Scientist: The target is a response regulatory domain-containing protein from Pseudomonadota, possibly just one domain of it. The nanobody's site spans a helical surface and nearby loops.

Target: MTRILYVDDEADIREVAQMSLELDPAFEVRTCASGAEGIAEASAWRPDLILLDVMMPGMDGPTTFTRLQEQSETAAIPVVFITARTQAQDVASFHALGARGVIAKPFDPMTLTAQVRDLLNG

Starting nanobody: EVQLLESGGGLVQPGGSLRLSCAASGFTFSGVFDYWVRQAPGKGPEWVSTILASSGKKYYADSVKGRFTISRDNSKNTLYLQMNSLRAEDTAVYYCAKILKRRGHRPRLYRGQGTLVTVSS

The predicted pose of the binder on its target:
Amino acid sequence: MTRILYVDDEADIREVAQMSLELDPAFEVRTCASGAEGIAEASAWRPDLILLDVMMPGMDGPTTFTRLQEQSETAAIPVVFITARTQAQDVASFHALGARGVIAKPFDPMTLTAQVRDLLNG
Amino acid sequence: EVQLLESGGGLVQPGGSLRLSCAASGFTFSGVFDYWVRQAPGKGPEWVSTILASSGKKYYADSVKGRFTISRDNSKNTLYLQMNSLRAEDTAVYYCAKILKRRGHRPRLYRGQGTLVTVSS
């Protein structure tokens, strides 16, 4: 089972993401509503990949990512940003932080699992 | 058995309108979310629009935003896609799809047989 952690402050988007990802029987999915919850869950559950929303109140995605990199138990976990901010300069900044990739919001519910598999394998 | 049946496709001139319907049957719980996908000749599937069962929020691909409207009538168990300002590029077979979850089970994807929309002068 591949463990996927999805972090997003919007409950309806968390529901879509979880249901879409769970279509793949090899995925085990958990969701968190904030950056702080995401960091705690990443430490406890040790996911194989974190899908991380950029625009969150309080602790945003980039800050959450930096905090994950500062902890030895989570620093190696690959992070993919999920974001409506997909202009070239935004994408370049996410890669400069060390993100594994970027997935556009709104994402396609039929292809989200394939996108995640490609990023895990690539 | 879950069954999805699309209807409302046809031939229409550029700038015209069509309303697609998707009648659903064979399940005892509300869908988690519903969506439309289309497949143009010789191309792969393209997501068009989603409506969330929990909030009623609607999302659209950029290629259709402002022209298409997704809606749902729960009393008729029917999903709709209103398509306005149609363009030749909208020619495709349109499929409705649902992701449904029973408690204690993984979600499952259901898709109808599709309905053809042809936009041609």

Colleague: All structures and binding effects here are computed rather than measured, and could be mistaken. Numbering runs sequentially along each chain, not by an antibody scheme. Mutated residues are always the binder's, and their contact partners the target's.

Scientist: Tyr59 in CDR2 touches target Ile13 and Pro106. In CDR3, Ile99 touches Met19 and Leu23, and Pro107 touches Met19 and Glu22. With Tyr59Phe, Ile99Asp and Pro107Asp, is binding tightened or loosened?

Colleague: Greatly loosened, by the look of the prediction. No reliable pose emerges. Putting two carboxylates against greasy side chains is probably costly.

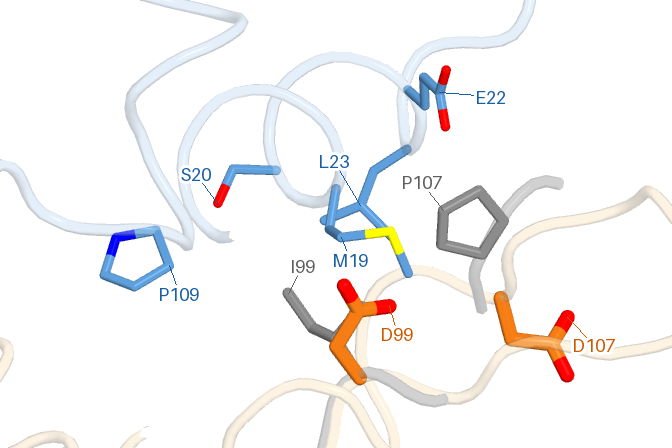
Ile99Asp and Pro107Asp are overlaid on the earlier pose near target Met19, Glu22 and Leu23, with old side chains gray, new ones orange and target residues blue. The close-ups each come from a single predicted structure, whose polar contacts are dashed; the text counts only contacts that most of the models share.

Scientist: In CDR1, Val32 meets Glu15, and Phe33 meets Val16 and Pro109. CDR3's Arg108 grazes Leu23. Would Val32Leu, Phe33Met and Arg108Gly be a step backward?

Colleague: Yes, predicted binding worsens. Leu32 adds Val16, Met33 keeps both partners, and Gly108 has no lasting contact. Binder Lys101 loses its salt bridge to Glu22, which may contribute.

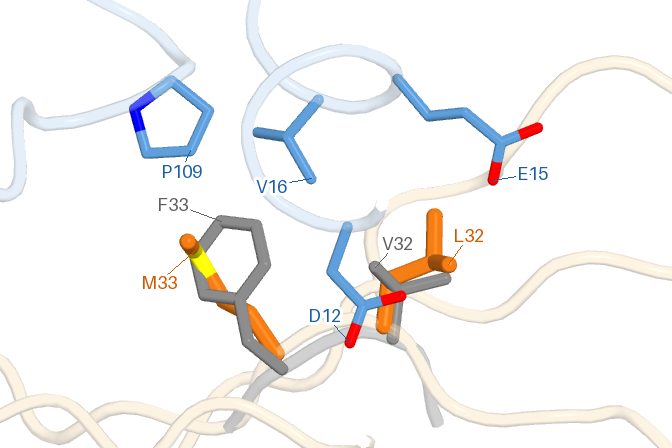
Phe33Met and Val32Leu appear near target Glu15, Val16 and Pro109, with the old binder overlaid on the new pose.

Scientist: Can you tell me whether Pro107Trp alone, replacing the proline against Met19 and Glu22, damages the interface?

Colleague: Yes, predicted binding suffers badly, with no dependable pose. Tryptophan may be too bulky, or the loop may need proline's rigidity.

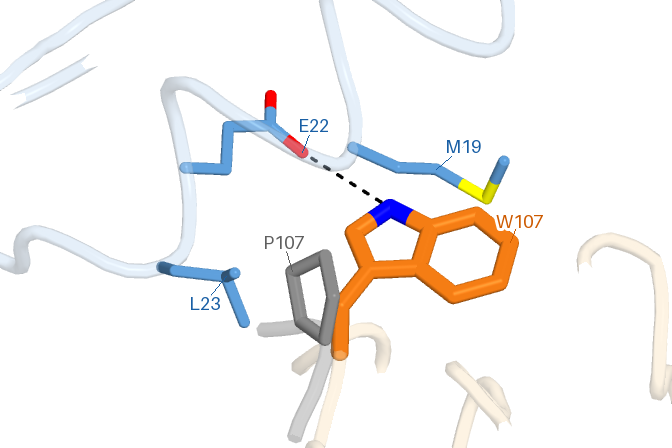
Pro107Trp is shown with target Met19, Glu22 and Leu23.

Scientist: CDR3's Lys101 rests on Met19 and pairs with Glu22. Could Lys101Arg weaken the interaction?

Colleague: Unlikely; it is predicted to strengthen it, so this candidate becomes the incumbent, the design that further mutations build on. Arginine keeps both contacts, and binder Tyr35 gains Pro109. Its broader charged group may pair better with glutamate.

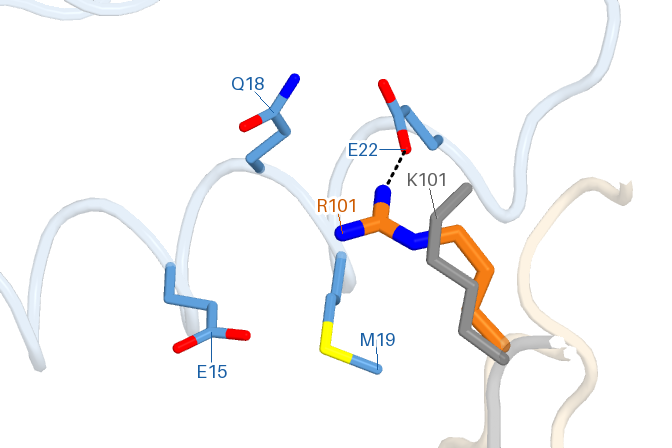
Lys101Arg is shown with target Met19 and Glu22.

Scientist: Tyr59 lies against Ile13 and Pro106. Would Tyr59Trp hurt how the binder sticks?

Colleague: No, the prediction shows no real effect, and the incumbent stays. The larger ring also reaches Asp12 and Val16, but extra contact need not improve binding.

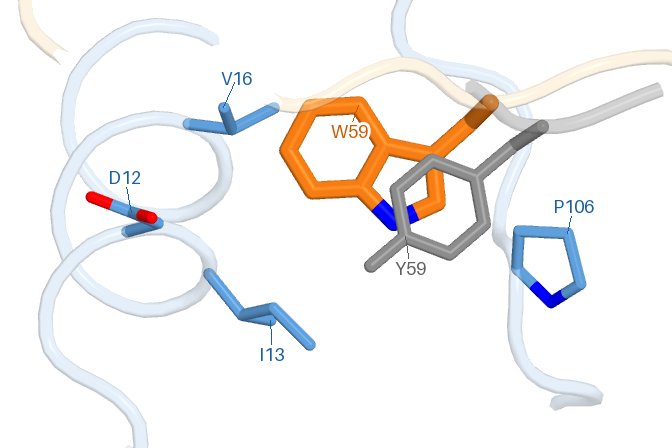
Tyr59Trp is shown with target Asp12, Ile13, Val16 and Pro106.

Scientist: Phe33 touches Val16 and Pro109, and CDR1's Tyr35 touches Pro109 and Met110. With Phe33Tyr, Tyr35Leu and Tyr59Trp again, is binding tightened or loosened?

Colleague: Tightened, according to the prediction, and all three carry forward. Tyr33 keeps its partners and adds a hydrogen bond to Ser20, Leu35 retains only Met110, and Trp59 spreads as before. Binder Ser54 gains a hydrogen bond to Glu15, while binder Lys57 loses a salt bridge to Glu10. The new bonds may help, but no single mutation can take the credit.

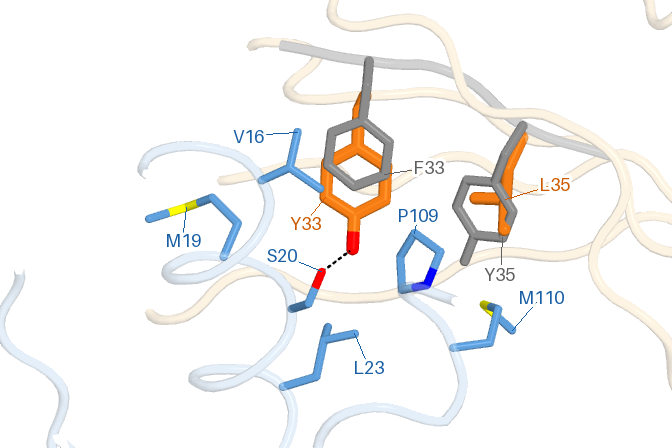
Phe33Tyr and Tyr35Leu are shown with target Val16, Ser20, Pro109 and Met110.

Scientist: Tyr33 bonds to Ser20, and CDR2's Ser55 to Asp12. CDR3's Arg106 hydrogen-bonds to the backbone of Glu22 and Phe27 and leans on Pro25. Would Tyr33Ser, Ser55Tyr and Arg106Leu be a step backward?

Colleague: Yes, computed binding worsens sharply, and the pose shifts. Ser33 only brushes Met19, Tyr55 rests on Asp12, and Leu106 keeps Pro25. Losing hydrogen bonds at all three positions probably matters.

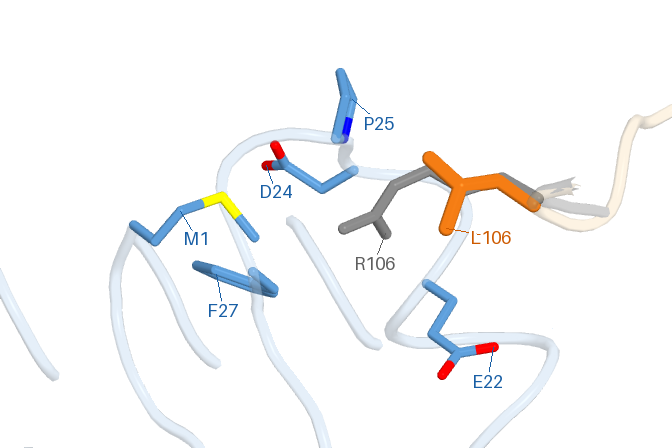
Arg106Leu is shown with target Glu22, Pro25 and Phe27.

Scientist: Arg101 pairs with Glu22, Arg106 holds the target backbone, and Pro107 covers Met19, Glu22 and Leu23. Do Arg101Leu, Arg106Asn and Pro107Gly damage the interface?

Colleague: Yes, binding is expected to suffer severely, and no credible pose remains. Removing two charges and loosening the loop plausibly undoes CDR3's grip.

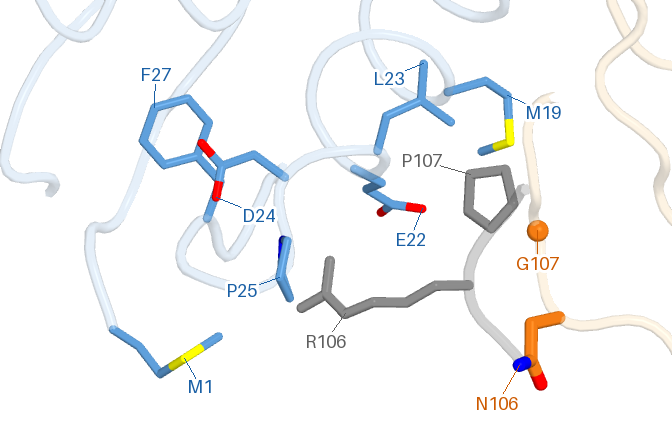
Arg106Asn and Pro107Gly are overlaid on the earlier pose near target Met19, Glu22 and Pro25.

Scientist: CDR2's Lys57 touches Asp12, Trp59 spans Asp12, Ile13, Val16 and Pro106, and Arg101 holds Met19 and Glu22. Could Lys57Thr, Trp59Arg and Arg101Lys weaken the interaction?

Colleague: Yes, the modelled interaction is far weaker, in a different pose. Thr57 meets Pro106, Arg59 touches Ala104 and bonds to Pro106's backbone, and Lys101 pairs with Glu15. That rearrangement obscures which mutation is responsible.

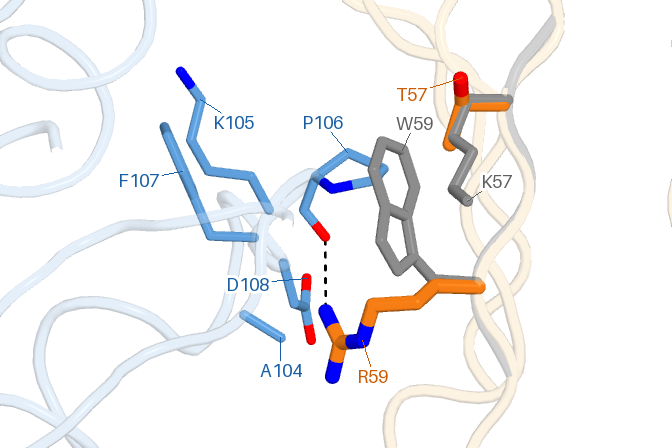
Trp59Arg and Lys57Thr appear near target Ala104 and Pro106, with the old binder overlaid on the new pose.

Scientist: Would Arg106Thr alone, replacing the arginine bonded to Glu22 and Phe27, hurt binding?

Colleague: Yes, it's predicted to hurt. Threonine merely grazes Glu22 and seems too short to make the backbone bonds.

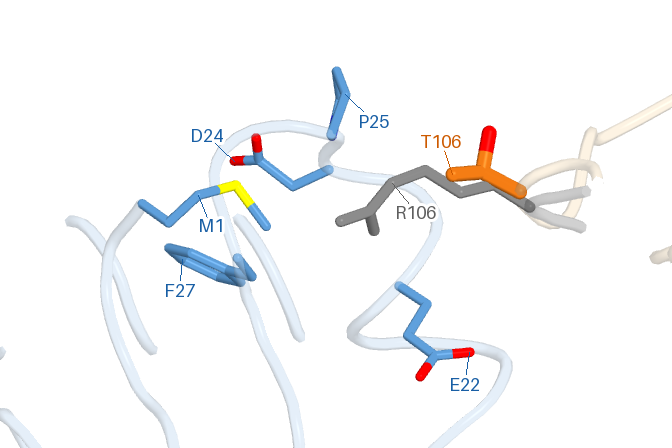
Arg106Thr is shown with target Glu22, Pro25 and Phe27.

Scientist: With Arg106Ile at that same backbone contact, is binding tightened or loosened?

Colleague: Greatly loosened, the prediction suggests. Isoleucine only skims Glu22 and Pro25. Its side chain cannot donate hydrogen bonds, which likely explains the loss.

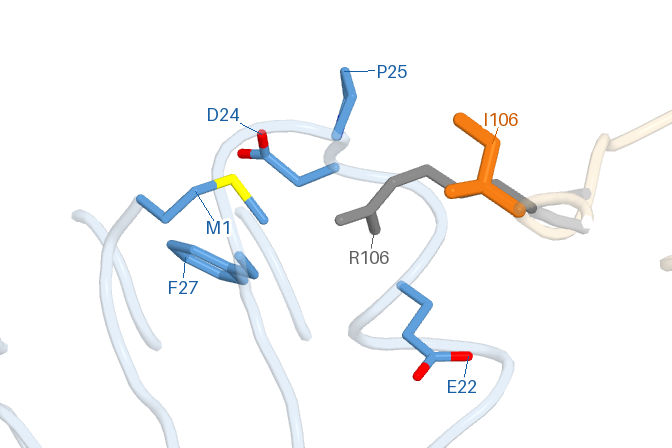
Arg106Ile is shown with target Glu22, Pro25 and Phe27.

Scientist: CDR2's Leu52 sits against Asp12, Glu15 and Val16. Would Leu52Asn be a step backward?

Colleague: Yes, predicted binding worsens. Asparagine trades that packing for a hydrogen bond to Asp12, while binder Tyr33 and Ser54 lose their bonds to Ser20 and Glu15. Leucine's nonpolar bulk may help seat those residues.

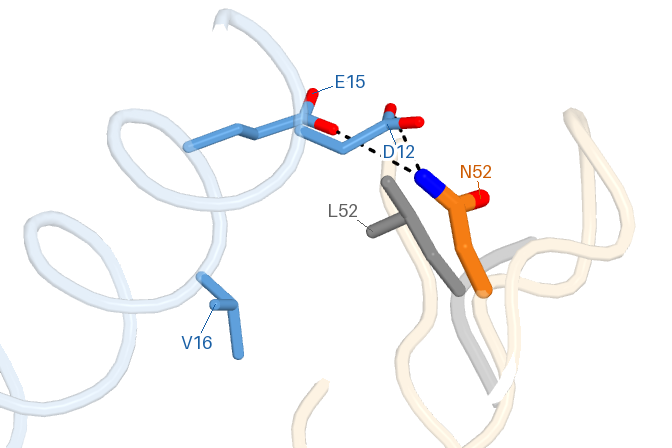
Leu52Asn is shown with target Asp12, Glu15 and Val16.

Scientist: Tyr33 contacts Val16, Ser20 and Pro109, CDR2's Thr50 brushes Pro109, and Pro107 covers Met19, Glu22 and Leu23. Can you say whether Tyr33Asp, Thr50Met and Pro107Phe damage the interface?

Colleague: Yes, computed binding suffers heavily, and this candidate has no trustworthy pose. A charge beside nonpolar residues or a bulky ring replacing proline could each contribute.

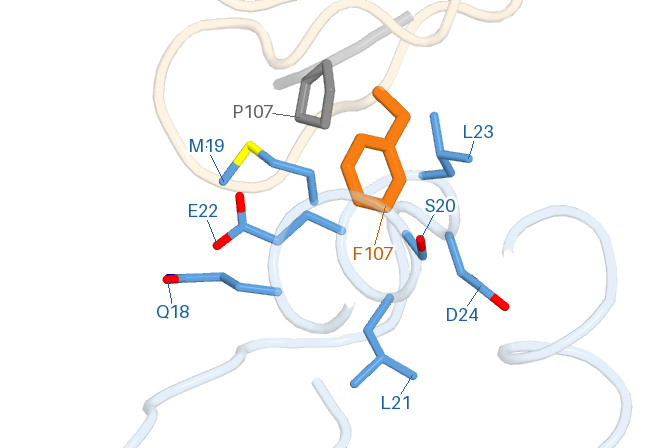
Pro107Phe is overlaid on the earlier pose near target Met19, Glu22 and Leu23.

Scientist: CDR3's Leu109 touches target Met110. Could Leu109Val weaken the interaction?

Colleague: Unlikely; it is expected to stay similar, and the incumbent keeps leucine. Valine still reaches Met110, so a smaller hydrophobic group apparently suffices.

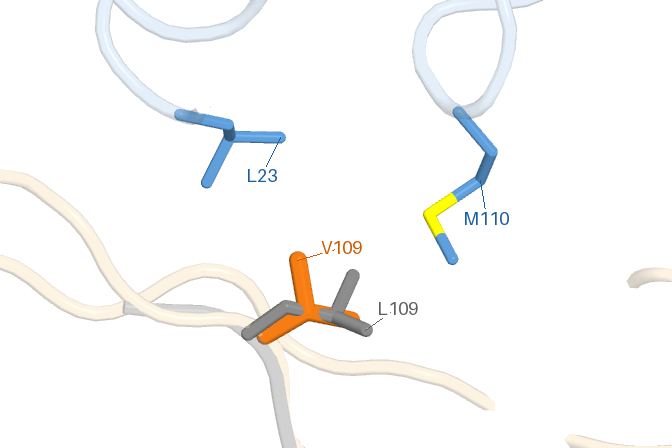
Leu109Val is shown with target Leu23 and Met110.

Scientist: Arg101 lies on Met19 and pairs with Glu22. Would Arg101Tyr hurt how the binder sticks?

Colleague: Yes, it's predicted to hurt a lot. Tyrosine keeps Met19 but loses the salt bridge, suggesting that the positive charge matters.

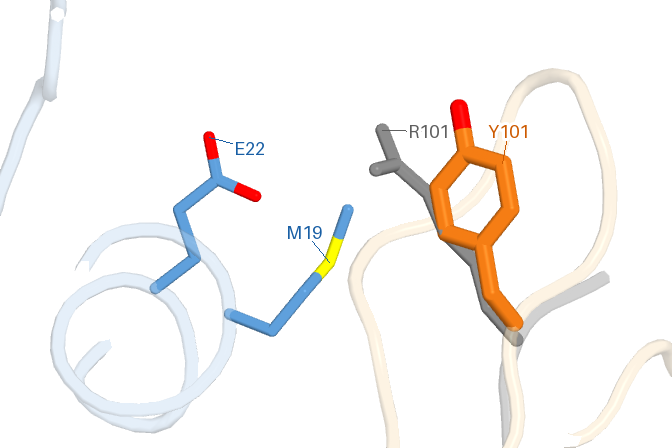
Arg101Tyr is shown with target Met19 and Glu22.

Scientist: Trp59 covers Asp12, Ile13, Val16 and Pro106. With Trp59Met, is binding tightened or loosened?

Colleague: Loosened, going by the prediction. Methionine retains only Pro106, and binder Leu52 and Ser54 lose Glu15. Since tyrosine and tryptophan fare alike in the earlier comparison, a broad aromatic ring may be what counts.

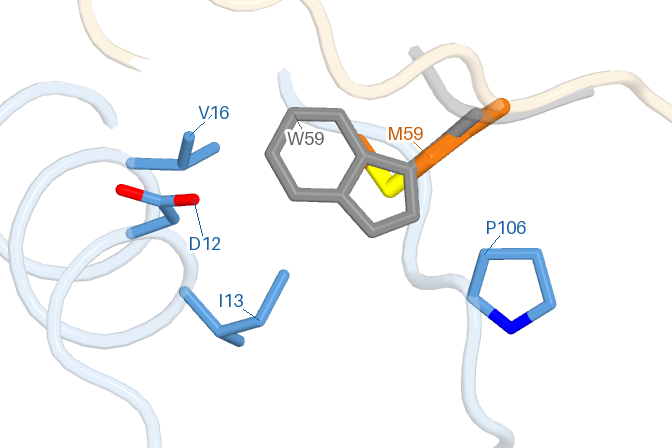
Trp59Met is shown with target Asp12, Ile13, Val16 and Pro106.

Scientist: CDR2's Ser54 bonds to Glu15, Arg106 bonds to the target backbone, and Leu109 touches Met110. Would Ser54Asn, Arg106Tyr and Leu109Val be a step backward?

Colleague: Yes, a large one in predicted binding. Asn54 has no stable contact, Tyr106 keeps only Pro25, and Val109 touches Leu23 and Met110. The single mutations at position 106 make arginine's loss a likely contributor.

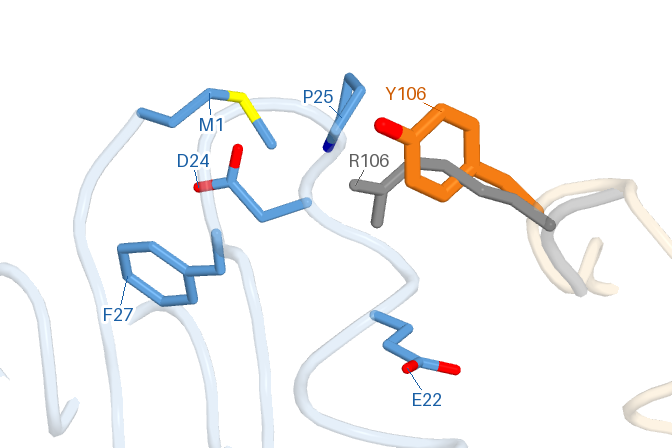
Arg106Tyr is shown with target Glu22, Pro25 and Phe27.

Scientist: Which design comes out best overall?

Colleague: The incumbent carrying Phe33Tyr, Tyr35Leu, Tyr59Trp and Lys101Arg. It is predicted to bind far better than the start, with a confidently modelled interface.

Final nanobody: EVQLLESGGGLVQPGGSLRLSCAASGFTFSGVYDLWVRQAPGKGPEWVSTILASSGKKWYADSVKGRFTISRDNSKNTLYLQMNSLRAEDTAVYYCAKILRRRGHRPRLYRGQGTLVTVSS

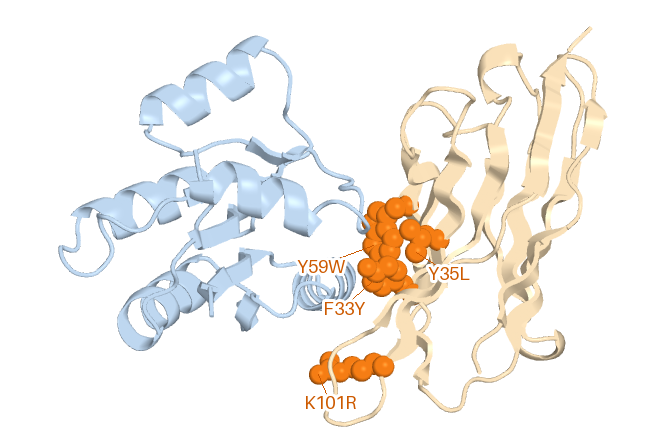
The whole final complex shows the target in pale blue and the binder in pale orange, with side chains that differ from the start as orange spheres.

Scientist: What does this target want from a binder?

Colleague: In CDR3, the predictions favor arginine at 101 to pair with target Glu22, arginine at 106 to reach the target backbone, and compact proline at 107 against Met19, Glu22 and Leu23. In CDR2, they favor leucine at 52 over Val16 and an aromatic ring at 59 against Ile13 and Pro106. Binder Tyr33, which bonds to Ser20, and Leu35 are favored only as part of a combination.

Nonpolar binder residues cover the target loop from Pro106 to Met110. They include framework Val37 and Trp47, neither varied here, and position 109, where leucine or valine serves. The predictions argue against uncharged replacements for either arginine and against bulky rings at 107. Less certainly, since these appear only in combinations, they disfavor acidic side chains facing the target's nonpolar patches.